# Predicted binding of an antibody Fv to a ground-like domain

A single aspartate anchors this site: the heavy chain of the antibody reaches both its side chain and its backbone. Lysines, an arginine and a glutamate surround it, interspersed with leucines. The target is a ground-like domain-containing protein from Strongyloidea, and the binder is an antibody Fv with a heavy and a light chain.

Target sequence: MTTQAPLGDVPSTVVPEAEEKVVDITNLKLTDDPLCNSEDLRKLMLDNIDDNLNSSKRLIQLAAEAQFGGRFDVICANGDFSYVTNTELFCQETKGDISCYTYRQL

Starting design: VH: QVQLQQPGSELVRPGASVKLSCKASGYTAIFFKMHWVKQRPGQGLEWIGNIIPVTGDTNYNEKFKRKATLTVDTSSNTAYMELSSLTSEDSAVYFCTVLFMEYWGQGTSVTVSS VL: DVVMTQTPLSLPVSLGDQASISCRSSQSLLTSYGYSYLHWYLQKPGQSPKLLIYKASSRNSGVPDRFSGSGSGTDFTLKISRVEAEDLGVYFCSQDLRKPFTFGGGTKLEIK

Here is the predicted structure of the unmutated complex.
Amino acid sequence: MTTQAPLGDVPSTVVPEAEEKVVDITNLKLTDDPLCNSEDLRKLMLDNIDDNLNSSKRLIQLAAEAQFGGRFDVICANGDFSYVTNTELFCQETKGDISCYTYRQL
Amino acid sequence: QVQLQQPGSELVRPGASVKLSCKASGYTAIFFKMHWVKQRPGQGLEWIGNIIPVTGDTNYNEKFKRKATLTVDTSSNTAYMELSSLTSEDSAVYFCTVLFMEYWGQGTSVTVSS
Amino acid sequence: DVVMTQTPLSLPVSLGDQASISCRSSQSLLTSYGYSYLHWYLQKPGQSPKLLIYKASSRNSGVPDRFSGSGSGTDFTLKISRVEAEDLGVYFCSQDLRKPFTFGGGTKLEIK
């Protein structure tokens, strides 16, 4: 969907981030790493993982949606976890004692 | 592409305060941690701290906790650092940087001169 | 604070030489997940730092393959296999595992 922001009190310079800002898969610099297929997403995760699970997951989600558009889910844990997801843009990274996985919803 | 715009220089007097700006474009700054780094001429780099724009939460290097105050104006995508009680030791270039310290502003040269 | 110590302070080279820069941290930068949070930057005169290597050995996008990083824990090395004129400047190591984030004192790579 390519529709502009809703009418009303929204300033003309505000652009809805979802449909109009989604970076298409063909414009992404993807790699073949089975745990993380975007170096840009990897760096974003490394910037936002801290010593708190709740802040880490929320900051990653907000930053990823801002940079790539679309909707992201984020899982963070203090230990190992496993997952199965259907996605074209994803990354698992760790920092300190926290490991996180994020992906863009289809 | 992420771009960070900083003023080139500031000339200030000892004892005064200065408020340095860092305007982000090419993305929405409210979603990225903004870091500030000091570099004195011929010296290394010192991390001052960062701010998380969406929450306003700050983390300071203890060395700078009584010197620097970090704020953000999300409506203008601009981060600020205020330096107080300026001395000659504060004469330096101050950089803002985001996204795992990959994207840097060009730096603001602050000169404290009597 | 984690102290980052670089050697040498100055490294004169001829173009085409191999260059090697050392960084030592006062505390281990290695986590239980097996990564070391040590990064390398190049700063040219009048410019901001440019990220070269992150997590000890990963090259940043656009960085030539003549740059390589190695090491783990407390001892790290940046190597340049064939120095070119564009490689001249000051190299810094940094860590972002423990606050405050800290930088090495720099190594100036310059022509003999």

Numbering is sequential along each chain, not an antibody scheme. Structures and outcomes alike were computed, and no experiment stands behind them.

The aspartate is target Asp47. In the starting design, heavy Lys33 and His35 hydrogen-bonded to it, and heavy Phe100 lay against Lys43 and Leu46. Heavy Glu102 paired with Lys43. The light chain covered the strand around Thr94 to Ser99, and its Lys55 paired with Glu93. Each variant below was compared with the parent sequence, meaning the best design at that point.

## 1. Light Y33W, Y35W and Y37F

These edits replaced three CDR-L1 tyrosines. Tyr33 packed against target Thr94, Asp97, Ile98 and Ser99, Tyr35 only grazed Thr94, and Tyr37 hydrogen-bonded to the Thr94 backbone and lay against Lys95.

The variant was predicted to be harmful, and the parent sequence was kept. Trp33 touched only Asp80 and Thr94, Trp35 made no lasting contact, and Phe37 reached Leu46 and Lys95. The bulkier Trp33 probably fitted the strand less well, though the three edits were not separated.

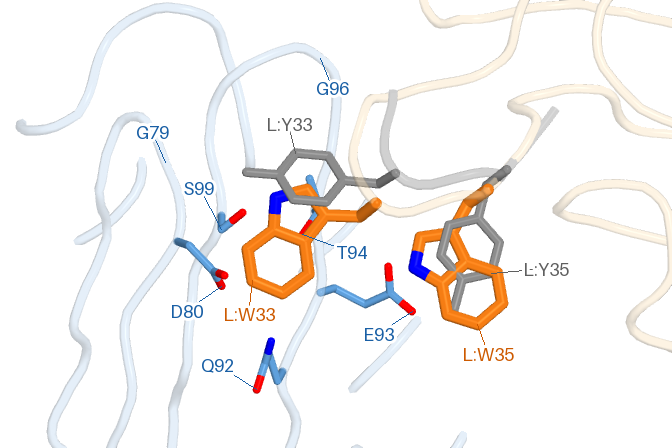
Close-up of light Y33W and Y35W near target Asp80, Thr94 and Ser99, with the old side chains gray, the new ones orange and the target's residues blue. Throughout, dashed lines are the polar contacts of just the one model drawn; some don't hold up in repeat predictions, and the text doesn't count them.

## 2. Heavy K33R and E102D, light T31G

Heavy Lys33, in CDR-H1, hydrogen-bonded to the Asp47 backbone. Heavy Glu102, in CDR-H3, formed a salt bridge with target Lys43, and light Thr31, in CDR-L1, packed against Gly96.

Predicted binding was stronger, and this variant became the parent sequence. Arg33 and Asp102 kept their polar partners, while Gly31 made only marginal contact. Next to it, light Ser32 gained a backbone-to-backbone hydrogen bond with Gly96, perhaps because glycine is small and flexible. The gain cannot be assigned to any one edit.

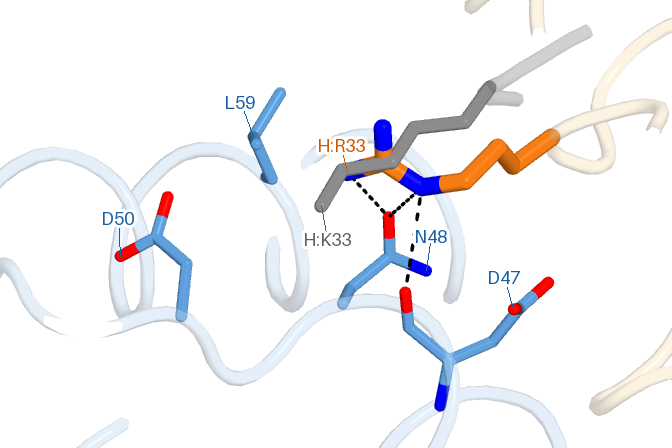
Close-up of heavy K33R near target Asp47, Asn48, Asp50 and Leu59.

## 3. Heavy R33H, F100L and D102E, light Y37W

In the parent sequence, heavy Arg33 hydrogen-bonded to the Asp47 backbone, Phe100 packed against Lys43, Leu46 and Asp47, and Asp102 paired with Lys43. Light Tyr37 hydrogen-bonded to Thr94 and the Gly96 backbone.

By the model, this variant was less likely to bind, so the parent sequence stayed. His33 gained contacts with Asp47 and Asn48, but Leu100 kept only Leu46, Glu102 lost Lys43, and Trp37 kept Thr94 and Lys95. The binder also shifted on the target. Leucine, smaller and not aromatic, may have covered the Lys43 and Asp47 patch poorly; the edits were not tested apart.

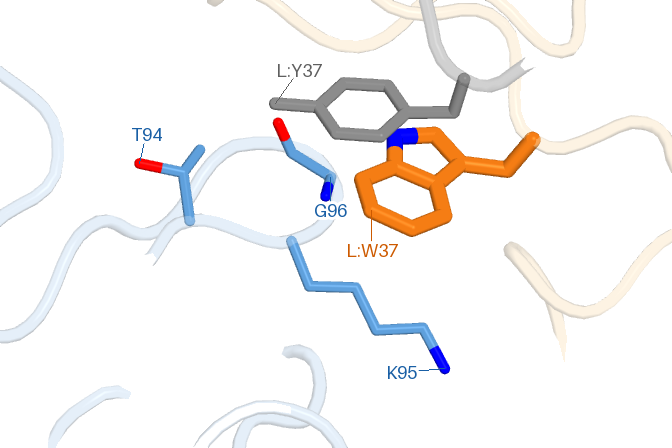
Close-up of light Y37W near target Thr94, Lys95 and Gly96.

## 4. Heavy F32L

This single edit was in CDR-H1, where heavy Phe32 packed against target Gln67.

The predicted effect was positive, and the edit was carried forward. Leu32 turned to target Leu44 as the pose moved. Heavy Phe31 gained Leu62 and a backbone hydrogen bond to Asn48, while Arg33 and His35 lost their hydrogen bonds to Asp47. The smaller leucine may have let the loop settle differently, although the exchange of contacts does not fully explain the gain.

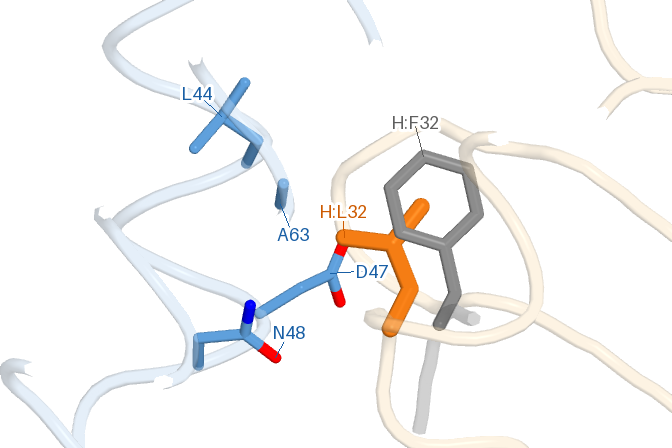
Close-up of heavy F32L, with the old binder laid onto the new pose, near target Leu44, Asp47, Asn48 and Ala63.

## 5. Heavy T55F, light S32E and Y33I

Heavy Thr55, in CDR-H2, packed against target Leu7. In CDR-L1, light Ser32 hydrogen-bonded to Gly96 through its backbone and also to Asp97, while Tyr33 covered Thr94, Asp97, Ile98 and Ser99 and hydrogen-bonded to the Gly79 backbone.

Predicted affinity decreased sharply, and the parent sequence was retained. Phe55 picked up Asp9, Val10, Leu59 and Leu62, but Glu32 kept only packing against Asp97, and Ile33 only Thr94 and Asp97. Two negative charges, Glu32 and Asp97, probably repelled each other. How much each edit contributed is unknown.

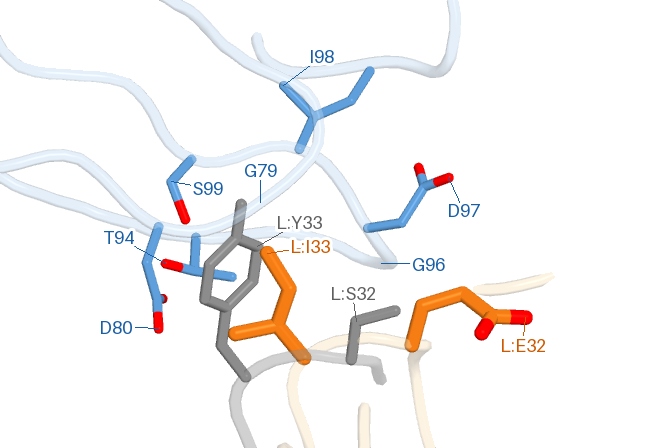
Close-up of light Y33I and S32E near target Gly79, Thr94, Asp97 and Ser99.

## 6. Heavy I30Y

Heavy Ile30, in CDR-H1, made only slight contact with target Val14.

The edit was predicted to be harmless, with no real change in either direction, and the parent sequence stood. Tyr30 packed against Pro16, and neighboring Tyr27 gained Val15 and Ala18, while Thr28 lost Ala66 and Val54 lost Val14. These small gains and losses probably offset one another at the edge of the site.

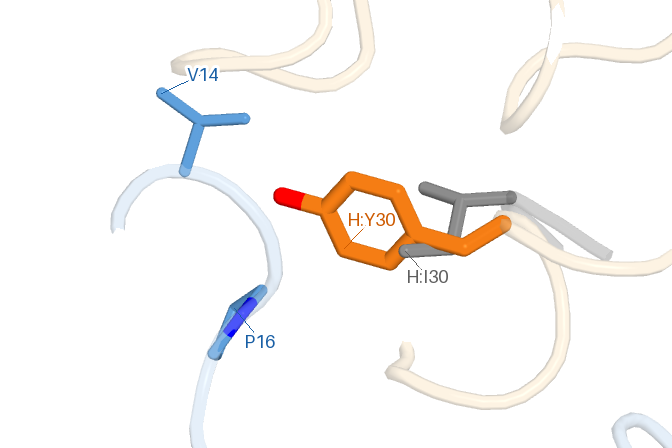
Close-up of heavy I30Y near target Val14 and Pro16.

## 7. Heavy I30T, R33H and F100L, light F101A

Heavy Ile30 and light Phe101, in CDR-L3, made only fleeting contacts, with Val14 and Lys95. In this pose heavy Arg33 formed a salt bridge with target Asp50 and hydrogen bonds with Asn48, while Phe100 packed against Lys43, Leu46 and Asp47.

The variant was predicted to be very harmful and was not carried forward. His33 held Asp47 and Asn48 but lost Asp50, and Leu100 lost Asp47. Neither Thr30 nor Ala101 made lasting contact. Histidine, mostly uncharged at neutral pH, could not replace arginine's full charge near Asp50, a likely part of the loss among four edits.

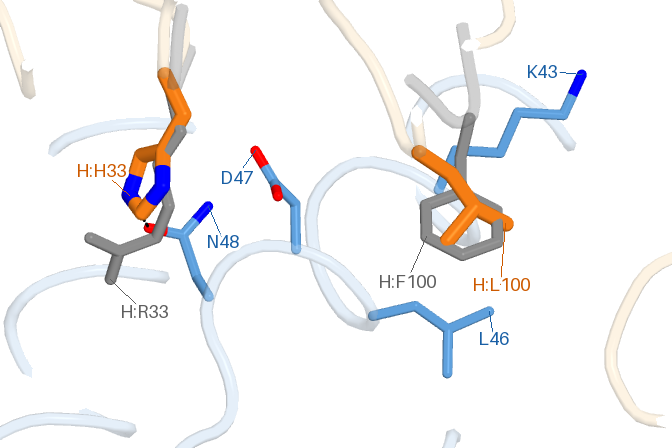
Close-up of heavy R33H and F100L, with the old binder laid onto the new pose, near target Lys43, Leu46, Asp47 and Asn48.

## 8. Light S32N

Light Ser32 hydrogen-bonded to Gly96 through its backbone, and it also hydrogen-bonded to Asp97 and packed against it.

Predicted binding was essentially unchanged, so the parent sequence remained. Asn32 kept the backbone bond to Gly96 and the packing against Asp97, but not the hydrogen bond to Asp97. Both side chains are small, polar and uncharged, which probably explains the tolerance.

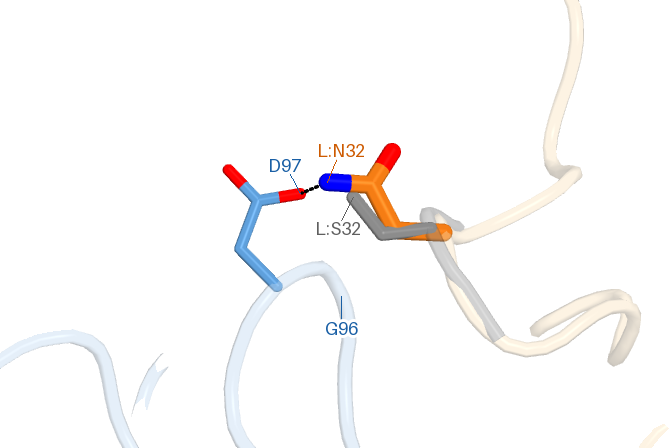
Close-up of light S32N near target Gly96 and Asp97.

## 9. Light L97R

Light Leu97, in CDR-L3, lightly brushed target Gly96.

With this edit the design was less likely to bind, by the model, and the parent sequence was kept. Arg97 found no lasting partner. Next to it, light Asp96 lost its backbone hydrogen bond to Lys95, and heavy Thr28 and Leu32 lost contacts with Gln67 and Leu44. The larger, charged side chain may have disturbed its surroundings.

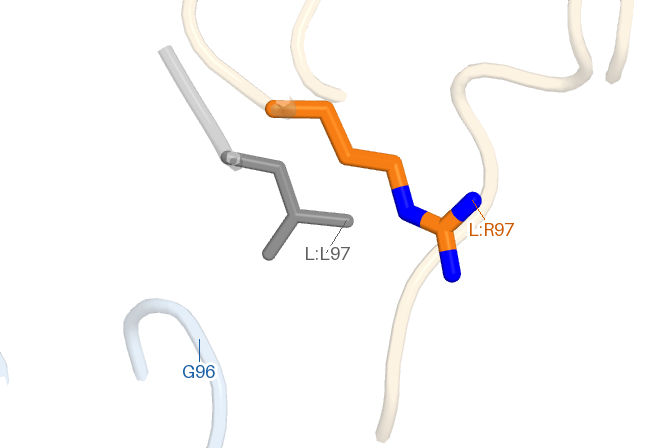
Close-up of light L97R near target Gly96.

## 10. Heavy L99F and F100I, light Y37F and Y54F

Heavy Leu99 hydrogen-bonded to Asp47 through its backbone, and Phe100 packed against Lys43, Leu46 and Asp47. Light Tyr37 hydrogen-bonded to Thr94 and Gly96, while framework Tyr54 hydrogen-bonded to Glu39 and lay against Arg42 and Leu46.

The predicted effect was strongly negative, and none of the edits was adopted. Phe99 added packing against Lys43 and Leu44, but Ile100 held only Leu46, and both light phenylalanines kept packing without hydrogen bonds. The loss of the aromatic ring at heavy 100 may have contributed, though four edits came together.

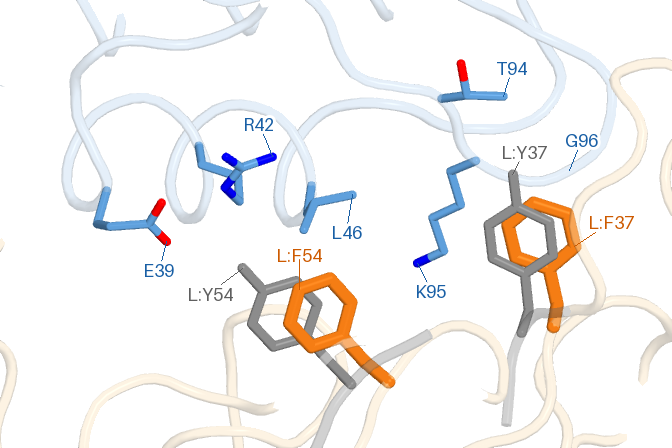
Close-up of light Y37F and Y54F near target Glu39, Arg42, Thr94 and Gly96.

## 11. Heavy V54Y and V98N, light G31Q and S61D

Heavy Val54, in CDR-H2, packed against target Val14, and heavy Val98, in CDR-H3, against Asp47. Light Gly31 lightly touched Gly96, and light Ser61, in CDR-L2, hydrogen-bonded to Lys43.

Predicted affinity fell by a large margin, and the parent sequence was left in place. The model settled on no reliable arrangement of the two proteins, so there are no new contacts to interpret and no edit can be singled out.

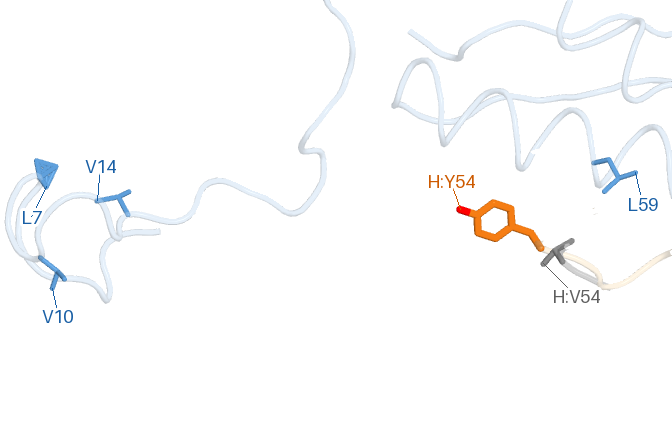
Close-up of heavy V54Y near target Leu7, Val10, Val14 and Leu59.

## 12. Light N60D

Light Asn60, in CDR-L2, hydrogen-bonded to target Lys43.

Predicted binding was weaker, and the parent sequence did not change. Asp60 formed a salt bridge with Lys43, normally a favorable exchange, so the local contact does not explain the result. Farther away, heavy Thr28, Leu32 and Arg33 lost contacts with Gln67, Leu44 and Asn48.

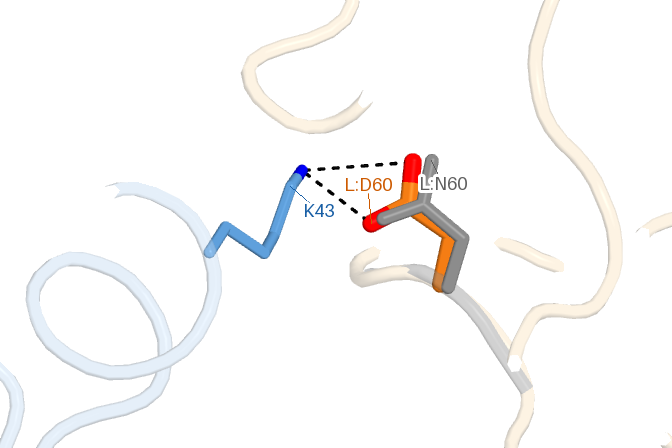
Close-up of light N60D near target Lys43.

## 13. Heavy Y27F

Heavy Tyr27, in CDR-H1, hydrogen-bonded to the Val14 backbone and packed against Pro16 and Ala66.

The model scarcely distinguished this variant from the parent sequence, which was retained; the edit was predicted to be harmless. Phe27 kept Pro16 and Ala66 and added Val15. The aromatic ring probably mattered more here than the hydroxyl group.

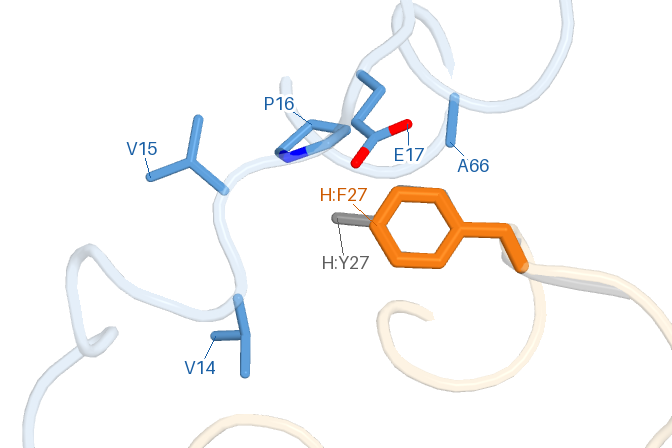
Close-up of heavy Y27F near target Val14, Val15, Pro16 and Ala66.

## 14. Light K55I

Light Lys55, in CDR-L2, formed a salt bridge with target Glu93.

The edit was predicted to be harmful and was dropped. Ile55 packed against Leu46 instead, leaving Glu93 without its partner. Losing that pairing of opposite charges is the likely reason, as greasy contact did not make up for it.

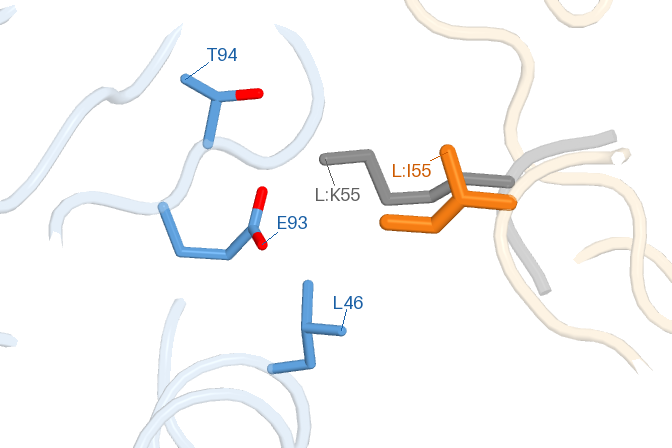
Close-up of light K55I near target Leu46, Glu93 and Thr94.

## 15. Heavy I52L and T55S, light Y37S and R98K

In CDR-H2, heavy Ile52 packed against target Leu59 and Thr55 against Leu7. Light Tyr37 hydrogen-bonded to Thr94 and Gly96 and packed against both and Lys95, while light Arg98, in CDR-L3, made no lasting contact.

Predicted affinity increased, and all four edits entered the parent sequence. Leu52 kept Leu59, Ser55 and Ser37 made only faint contacts, and Lys98 made none. The pose shifted, bringing heavy Thr28 and Leu32 against Gln67. Given what Tyr37 gave up, the contacts do not clearly explain the gain, nor show which edit produced it.

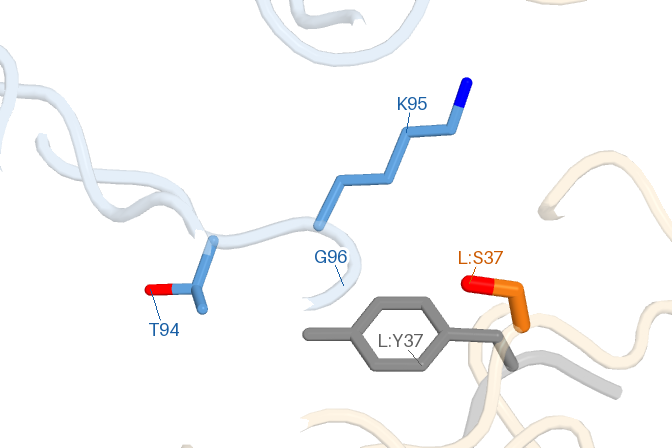
Close-up of light Y37S near target Thr94, Lys95 and Gly96.

## 16. Heavy R33I, L52S and F100W

Heavy Arg33 hydrogen-bonded to the Asp47 backbone and to Asn48, Leu52 packed against Leu59, and Phe100 packed against Lys43, Leu46 and Asp47.

This variant was less likely to bind, by the model, and the parent sequence stood. Ile33 packed against Asn48 and Leu59, Ser52 scarcely met Leu59, and Trp100 exchanged Lys43 for Lys95. Heavy His35 also lost Asp47. Isoleucine's side chain cannot form hydrogen bonds, a probable cost at position 33, though the edits were not separated.

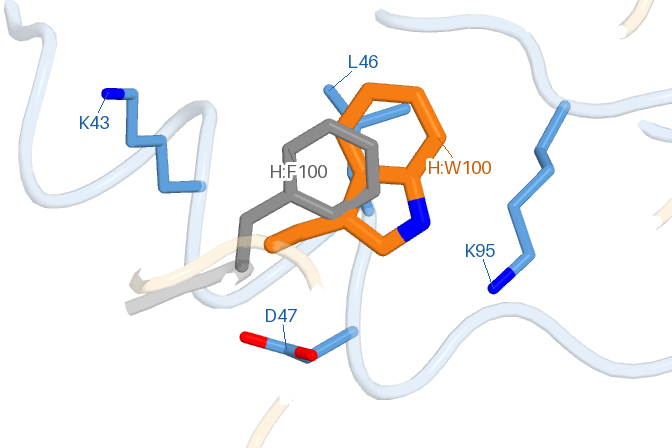
Close-up of heavy F100W near target Lys43, Leu46, Asp47 and Lys95.

## The final design and what the target wants

The best design was the variant from section 15. It combined heavy K33R, E102D, F32L, I52L and T55S with light T31G, Y37S and R98K, and its predicted binding was far stronger than that of the starting design.

Final design: VH: QVQLQQPGSELVRPGASVKLSCKASGYTAIFLRMHWVKQRPGQGLEWIGNILPVSGDTNYNEKFKRKATLTVDTSSNTAYMELSSLTSEDSAVYFCTVLFMDYWGQGTSVTVSS VL: DVVMTQTPLSLPVSLGDQASISCRSSQSLLGSYGYSSLHWYLQKPGQSPKLLIYKASSRNSGVPDRFSGSGSGTDFTLKISRVEAEDLGVYFCSQDLKKPFTFGGGTKLEIK

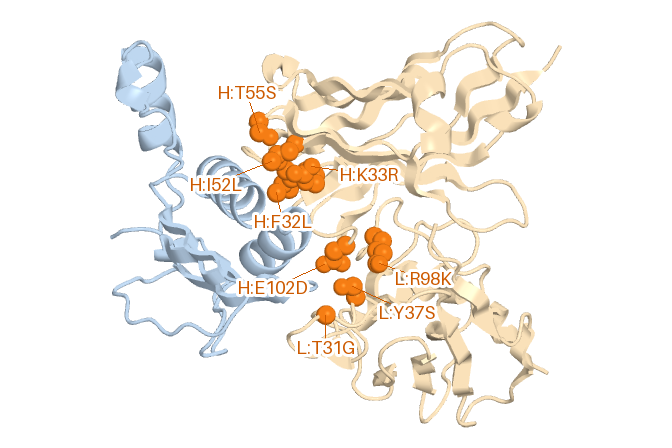
The whole final complex, with the target pale blue, the binder pale orange and the side chains that differ from the start shown as orange spheres.

The predictions favor a heavy chain centered on Asp47. Position 33 should carry a positively charged side chain that can hydrogen-bond, and arginine served in the final design; histidine and isoleucine appeared only in weaker combinations. His35 supported the same aspartate. Phenylalanine is favored at heavy 100, since leucine, isoleucine and tryptophan all came in losing groups. An acid at heavy 102 suits Lys43, with aspartate present in the best design. Leucine is favored at heavy 32, a result from a single edit, and a greasy residue at heavy 52 suits Leu59.

On the light chain, Lys55 should stay positive to face Glu93, and Asn60 should stay neutral despite the nearby lysine; both lessons come from single edits. Tyr33 is best kept, as tryptophan and isoleucine each covered less of the strand, though always alongside other edits. Position 32 accepts serine or asparagine, while glutamate beside Asp97 looks risky. Asp96 paired with Lys95 but was never varied. Arginine at light 97 is best avoided.

Position 37 warns against counting contacts: serine touched little, yet it belonged to the best design. At the rim, heavy 27 accepted tyrosine or phenylalanine, and heavy 30 isoleucine or tyrosine, so the predictions favor spending effort on the charged and aromatic center first.